# Side-chain replacements in a minibinder against thioredoxin-like protein 4A

The target was thioredoxin-like protein 4A from *Colletotrichum*.

Target sequence: MGSIVIPHLNSGWHVDQAILSEEERLVVIRFGRDADPSCMQQDEVLYRISERVKNFAVIYVCDIDQVPDFNQMYELYDPCTIMFFFRNKHMMVDFGTGNNNKVRRRHNPS

Starting binder: MADDRPERSADALERFLAQLARNEDILERELRELDERHRRSGGPVTVRLRLVDENGRPAPFDVEFREVRRRRR

Computed backbone of the complex, before any changes:
Amino acid sequence: MGSIVIPHLNSGWHVDQAILSEEERLVVIRFGRDADPSCMQQDEVLYRISERVKNFAVIYVCDIDQVPDFNQMYELYDPCTIMFFFRNKHMMVDFGTGNNNKVRRRHNPS
Amino acid sequence: MADDRPERSADALERFLAQLARNEDILERELRELDERHRRSGGPVTVRLRLVDENGRPAPFDVEFREVRRRRR
């Protein structure tokens, strides 16, 4: 349900523009599929917290089938990947969970 | 409790975002400093964000800035 109300980035250009356009806020992008159970769980978190973080973060979702542009580049092989960007930089976050969480991942593509 | 040692991805995300919401002023300062160091170094920069949880206890996160890859180039 939360996925429906989160803004969708419908092309590689829209993803690029979302990352480039924010001078002050953290850009959060969920790559995956709205109907995927893992994405649905994460989208509920993103939706619930969106009001609380609105002053310093903007949140988007992006369908990896409709927008395959980044799949190899960012190694988007998991059903759900959350990426963070700040001032046109890729921000890797280590949650301490270790080994397969893309959010902290050292897997910078290409 | 004992069967589920690893934190799930959604739980980690929620914990991180909740910590950000709690530490907005710290986050703004730390991220700006990180950005500046990344510009100076020309390579990846890693820092530990010294955030606090709802009880005022340390809840740090390690963060690394990297160049954004562009498909057009």
């Amino acid at each position: 349900m939360g996925s429906i109300v989160i803004p969708h980035l419908n092309s590689g250009w829209h993803v690029d523009q979302a990352i480039l356009s924010e001078e002050e806020r953290l850009v959060v992008i969920r790559f995956g599929r709205d109907a995927d159970p893992s994405c649905m769980q994460q989208d509920e978190v993103l939706y619930r917290i969106s009001e609380r973080v609105k002053n310093f973060a903007v949140i988007y979702v992006c369908d990896i089938d409709q927008v395959p542009d980044f799949n190899q580049m960012y190694e988007l092989y998991d059903p759900c990947t959350i990426m963070f960007f700040f001032r046109n930089k890729h921000m890797m976050v280590d949650f301490g969970t270790g080994n397969n969480n893309k959010v902290r991942r050292r897997h910078n593509p290409s | 409790m004992a069967d589920d040692r690893p934190e799930r991805s959604a739980d980690a995300l929620e914990r991180f975002l909740a910590q950000l919401a709690r530490n907005e002023d710290i986050l703004e300062r730390e991220l700006r400093e990180l950005d500046e160091r990344h510009r100076r170094s020309g390579g990846p920069v890693t820092v530990r964000l010294r955030l606090v949880d709802e009880n005022g206890r340390p809840a740090p996160f390690d963060v690394e800035f990297r160049e954004v890859r562009r498909r057009r180039r």

Nothing was measured experimentally; all structures and effects on binding were computed.

## Alanine 12 to valine

With valine replacing alanine 12 in the binder's first helix, predicted engagement was worse than for the starting design. Alanine had rested against target Phe95, but the variant could not be placed reliably on the target. Crowding by the branched side chain was therefore only a possible explanation.

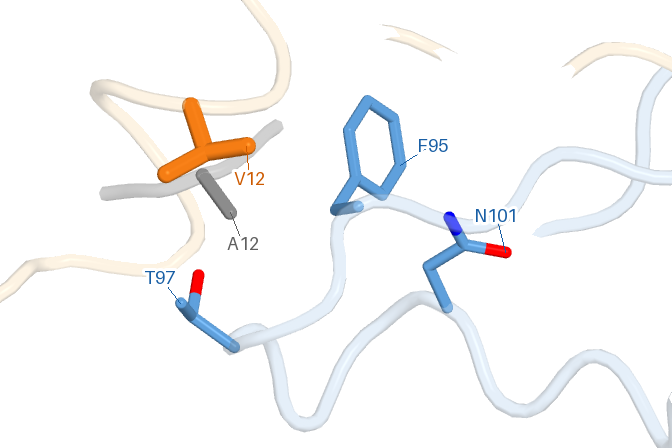
Alanine 12 to valine near target Phe95, with the old side chain gray, the new one orange and target residues blue. Throughout, dashed lines are the polar contacts of just the one model drawn; some don't hold up in repeat predictions, and the text doesn't count them.

## Valine 68 to leucine

Changing valine 68 to leucine reduced modelled engagement. In this binder loop, valine had touched target Phe85, Asn88, Lys89 and His90. Leucine reached target Ile19 but gave up Lys89 and His90, suggesting that the longer side chain sat differently. The starting sequence remained the working design.

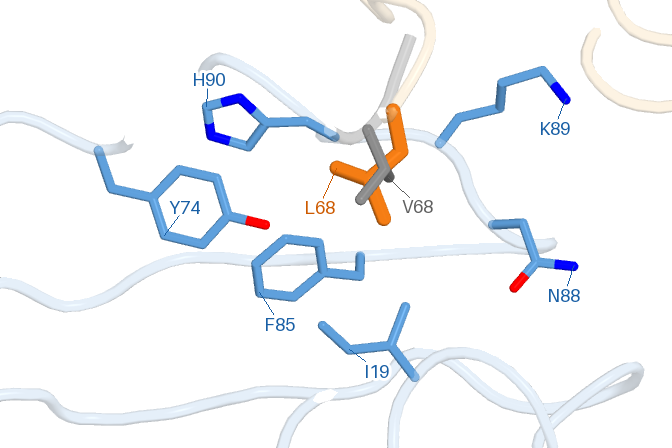
Valine 68 to leucine among target Ile19, Phe85, Asn88, Lys89 and His90.

## Arginine 5 to aspartate and glutamate 28 to methionine

Predicted binding was far stronger with arginine 5 changed to aspartate and glutamate 28 to methionine, and both replacements entered the working design. Binder loop position 5 had no stable target contact in either form. On the helix, Glu28 had lain near the target's similarly charged Glu24, whereas methionine settled against target Phe56 and Phe86. Exchanging repulsion for hydrophobic contact plausibly explained the gain, although the replacements were not tested separately.

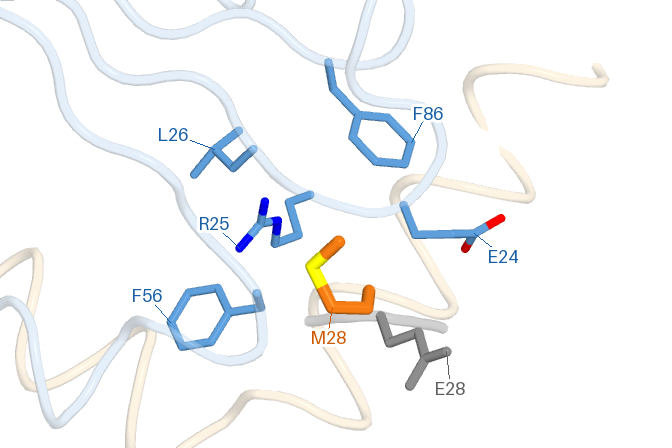
Glutamate 28 to methionine near target Glu24, Phe56 and Phe86.

## Aspartate 35 to glycine

Aspartate 35 to glycine amounted to a neutral replacement in the predictions and was not kept. It removed this helix position's salt bridges to target Arg87 and Lys89. Binder Glu36 and Glu67, respectively, paired with those residues instead, which may have compensated.

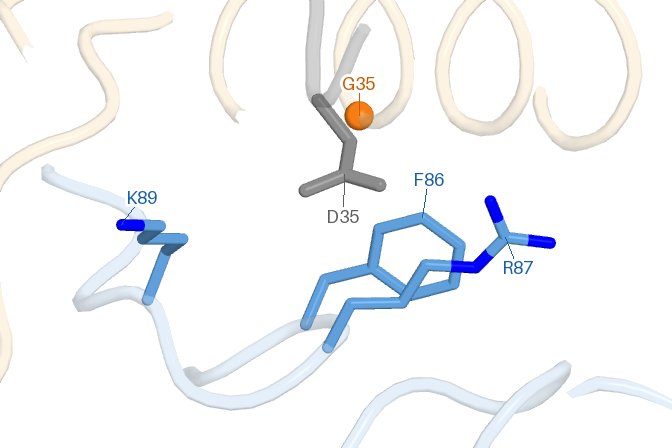
Aspartate 35 to glycine beside target Phe86, Arg87 and Lys89.

## Leucine 13 to tryptophan and aspartate 35 to tryptophan

Changing both leucine 13 and aspartate 35 to tryptophan pushed computed binding sharply downward. Binder Leu13 had nestled among target Gln42, Val45, Leu46, Ile82 and Phe95. Tryptophan retained only Phe95 of these and shifted toward target Phe84, Val93 and Asn101 through Val103, perhaps because it was too bulky for the original site. Binder Trp35 lay against target Phe86, Arg87 and Lys89 without the former salt bridges. Either replacement could have contributed.

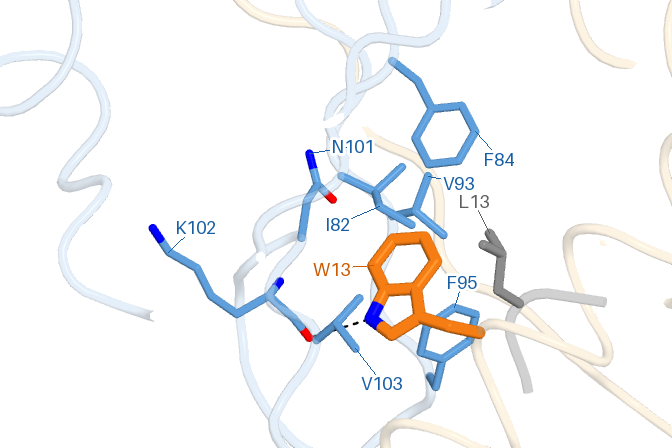
Leucine 13 to tryptophan among target Phe84, Val93, Phe95 and Lys102.

## Alanine 18 to methionine

For predicted binding, alanine 18 to methionine was inconsequential. This helix residue had only grazed target Ile49 and Arg52, and methionine made fuller contact with both. Binder Ala21 meanwhile lost touch with target Arg52, possibly cancelling the benefit. Alanine was retained.

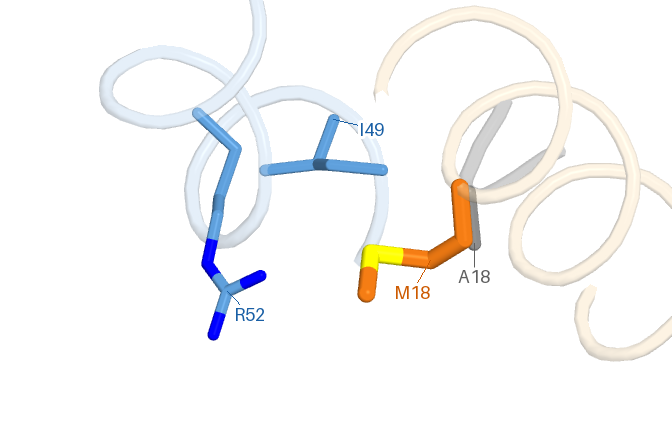
Alanine 18 to methionine beside target Ile49 and Arg52.

## Leucine 13 to valine

With valine replacing leucine 13, the modelled binder engaged the target less well than the working design did. Valine kept target Gln42 but lost Val45, Leu46, Ile82 and Phe95. Although still hydrophobic, it was apparently too short to reach these nonpolar side chains.

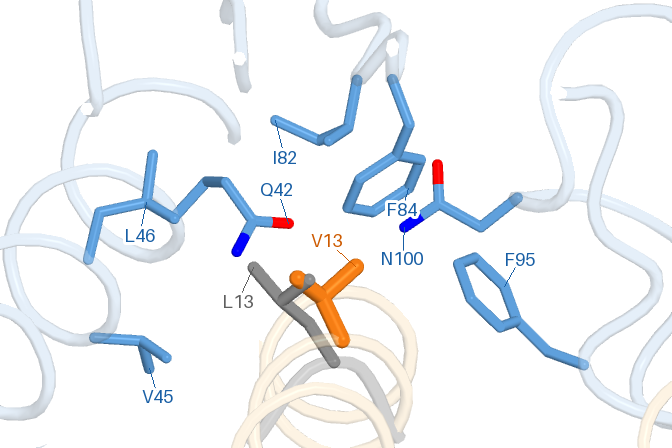
Leucine 13 to valine among target Gln42, Val45, Leu46, Ile82 and Phe95.

## Glutamate 24 to leucine

Changing the binder's glutamate 24 to leucine greatly reduced predicted engagement. The helical glutamate had leaned against target Phe56, a ring that might ordinarily suit leucine. No dependable bound arrangement emerged for the variant, so contacts could not explain the loss.

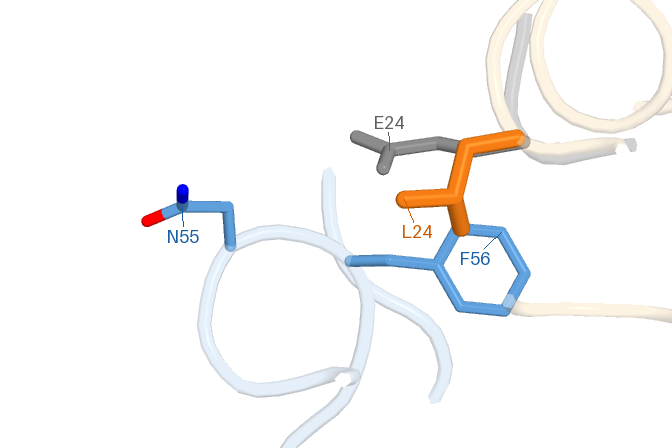
Binder glutamate 24 to leucine near target Asn55 and Phe56.

## Phenylalanine 61 to lysine and phenylalanine 65 to isoleucine

Computed binding was weaker than for the working design after phenylalanine 61 became lysine and phenylalanine 65 became isoleucine. In the binder's second strand, Phe61 had touched target Val93 and Asp94, whereas lysine found no lasting partner. Binder Ile65 kept target Met91 but lost Phe86 and Lys89. Reduced nonpolar contact was a plausible cause, though it could not be assigned to either replacement alone.

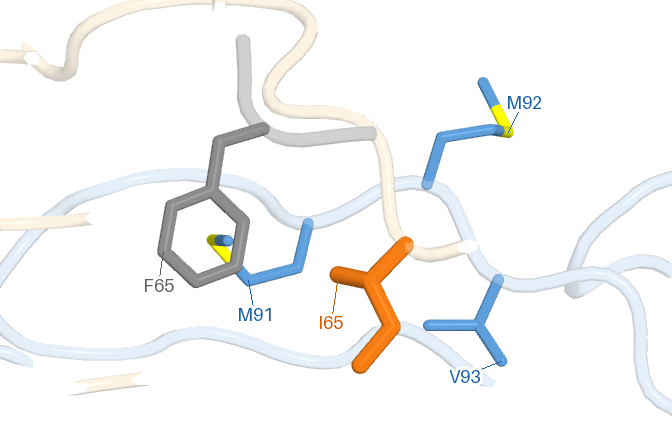
Phenylalanine 65 to isoleucine near target Met91, Met92 and Val93, with the earlier binder superimposed on the new pose.

## Methionine 28 to glutamate and arginine 70 to alanine

Methionine 28 to glutamate, together with arginine 70 to alanine, represented a large downgrade in predicted binding. Binder position 28 lost target Phe56 and Phe86 and again brought a negative charge near target Glu24. In the binder loop, Arg70 had touched target Leu20 and hydrogen-bonded to target Asn88, which alanine merely brushed. The result supported a preference for methionine at 28, although the loop replacement may also have mattered.

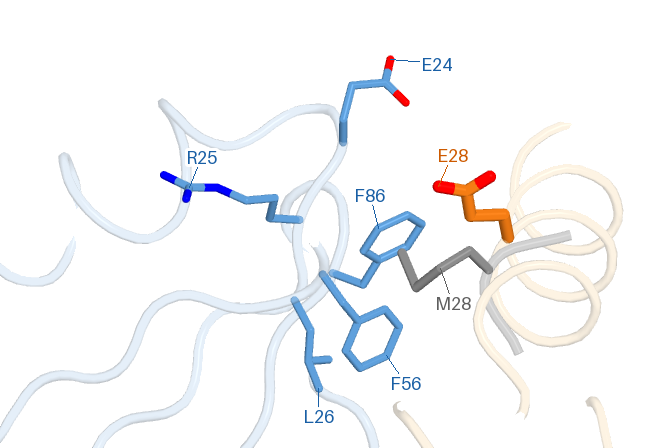
Methionine 28 to glutamate near target Glu24, Phe56 and Phe86.

## Glutamate 24 to valine and arginine 66 to glutamate

Changing binder glutamate 24 to valine and arginine 66 to glutamate lowered expected binding. Valine still met target Phe56. On the binder strand, Glu66 preserved the backbone hydrogen bond to target His90 but lost arginine's contact with target Met92. That loss may have contributed, as may a second hydrophobic replacement at position 24.

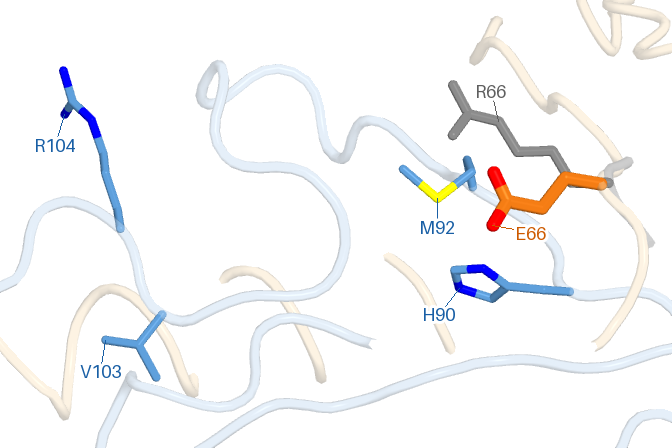
Arginine 66 to glutamate near target His90 and Met92.

## Phenylalanine 65 to asparagine

Phenylalanine 65 to asparagine made little difference to modelled binding and was not adopted. The smaller, polar residue kept target Lys89 while losing Phe86 and Met91, and binder Glu67 gained contact with that lysine. The aromatic ring thus appeared dispensable.

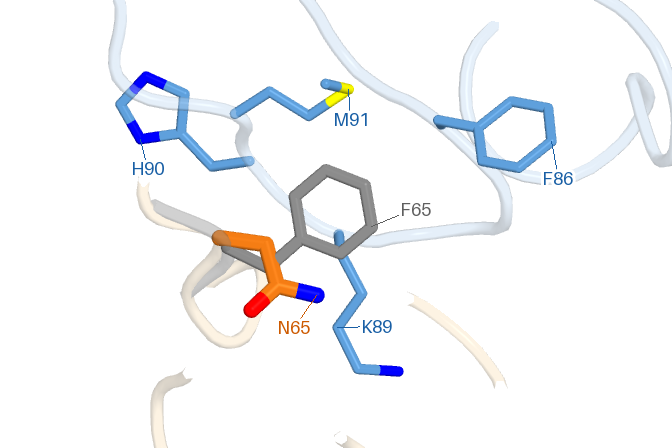
Phenylalanine 65 to asparagine among target Phe86, Lys89 and Met91.

## Phenylalanine 61 to tyrosine and valine 63 to histidine

With phenylalanine 61 changed to tyrosine and valine 63 to histidine, predicted engagement fell below that of the working design. Tyrosine lost the contacts with target Val93 and Asp94, while histidine left target Met91 and only skimmed Asp94. This stretch of binder strand may prefer less polar side chains, though the two effects were not separated.

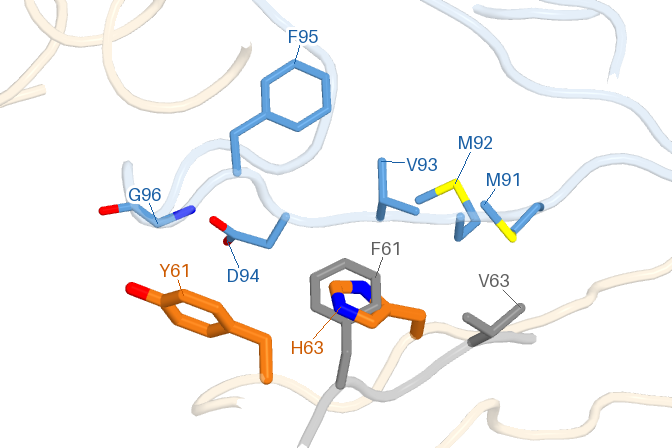
Phenylalanine 61 to tyrosine and valine 63 to histidine near target Met91, Val93 and Asp94.

## Glutamate 14 to leucine and glutamate 67 to valine

Glutamate 14 to leucine, combined with glutamate 67 to valine, left computed engagement comparable, and neither was kept. On the binder helix, Leu14 maintained contact with target Val45 but forfeited the salt bridge to target Arg48. In the binder loop, Val67 met target Lys89 more fully than glutamate had. Gains and losses may have balanced.

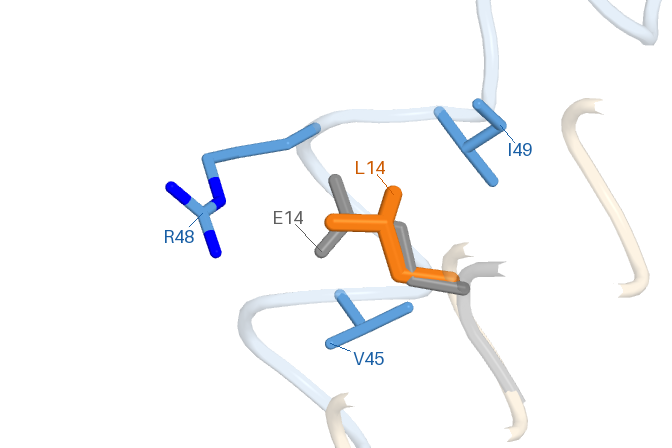
Glutamate 14 to leucine beside target Val45, Arg48 and Ile49.

## Aspartate 62 to asparagine

Predicted binding for aspartate 62 to asparagine was level with the working design, which stayed unchanged. Both residues at this strand position made only glancing contact with target Met92 and Val93, so the charge probably mattered little.

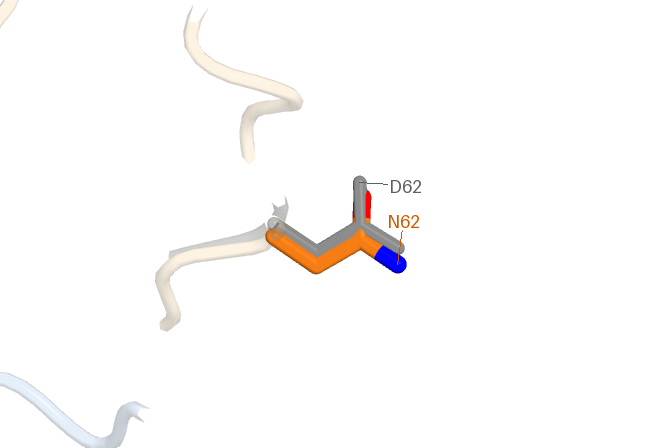
Aspartate 62 to asparagine, with no target residue near enough to be shown.

## Phenylalanine 65 to leucine

Phenylalanine 65 to leucine was a large upgrade in predicted binding and joined the working design. Leucine kept target Lys89 and Met91 while releasing Phe86, and binder Arg69 gained contact with target Tyr74. Leucine may have fitted more easily than the ring while preserving the Met91 contact that asparagine lacked. Isoleucine, tested only alongside another replacement, had missed Lys89. The contacts alone did not explain the size of the gain.

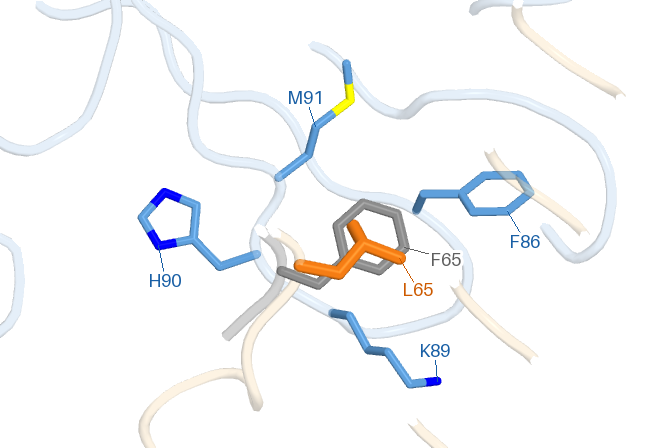
Phenylalanine 65 to leucine among target Phe86, Lys89 and Met91.

## Leucine 13 to lysine and glutamate 14 to isoleucine

Leucine 13 to lysine, with glutamate 14 to isoleucine, drove modelled binding steeply downward. Of leucine's target partners, lysine retained only Phe95. Isoleucine touched target Gln41 in place of Val45 and the Arg48 salt bridge. Since an earlier variant had tolerated losing that bridge, introducing charge at a hydrophobic site seemed the likelier cause, though it was not isolated.

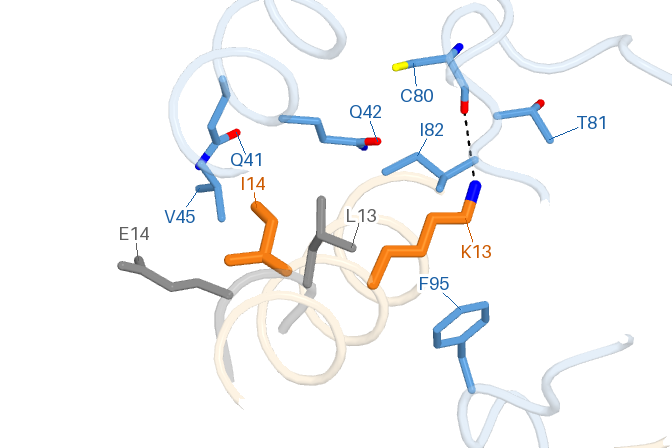
Leucine 13 to lysine and glutamate 14 to isoleucine near target Gln41, Val45, Ile82 and Phe95.

## The resulting design and the target's preferences

The best design carried arginine 5 to aspartate, glutamate 28 to methionine and phenylalanine 65 to leucine. It was predicted to bind far better than the starting design, and its interface was modelled with confidence.

Final binder: MADDDPERSADALERFLAQLARNEDILMRELRELDERHRRSGGPVTVRLRLVDENGRPAPFDVELREVRRRRR

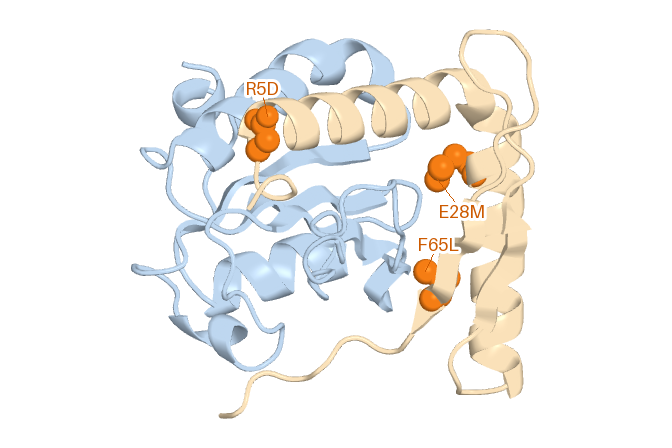
The final complex, with the target pale blue, the binder pale orange and side chains differing from the start as orange spheres.

The predictions favored a binder helix presenting well-sized hydrophobic side chains: leucine at 13 against target Val45, Leu46, Ile82 and Phe95, and probably methionine at 28 against target Phe56 and Phe86. Alongside it, a binder strand formed backbone hydrogen bonds with target His90 and Met92. That strand fared best with leucine at 65, with nonpolar Phe61 and Val63 retained. The salt bridges from binder positions 14 and 35 appeared dispensable, and positions 18 and 62 tolerated the replacements tried.

The predictions argued against shortening binder Leu13 or enlarging binder Ala12 and Val68. Paired replacements also suggested avoiding bulk or charge at 13, negative charge at 28, and more polar residues at 61 and 63. Added hydrophobicity was not favored everywhere, since binder position 24 did best as glutamate even beside target Phe56.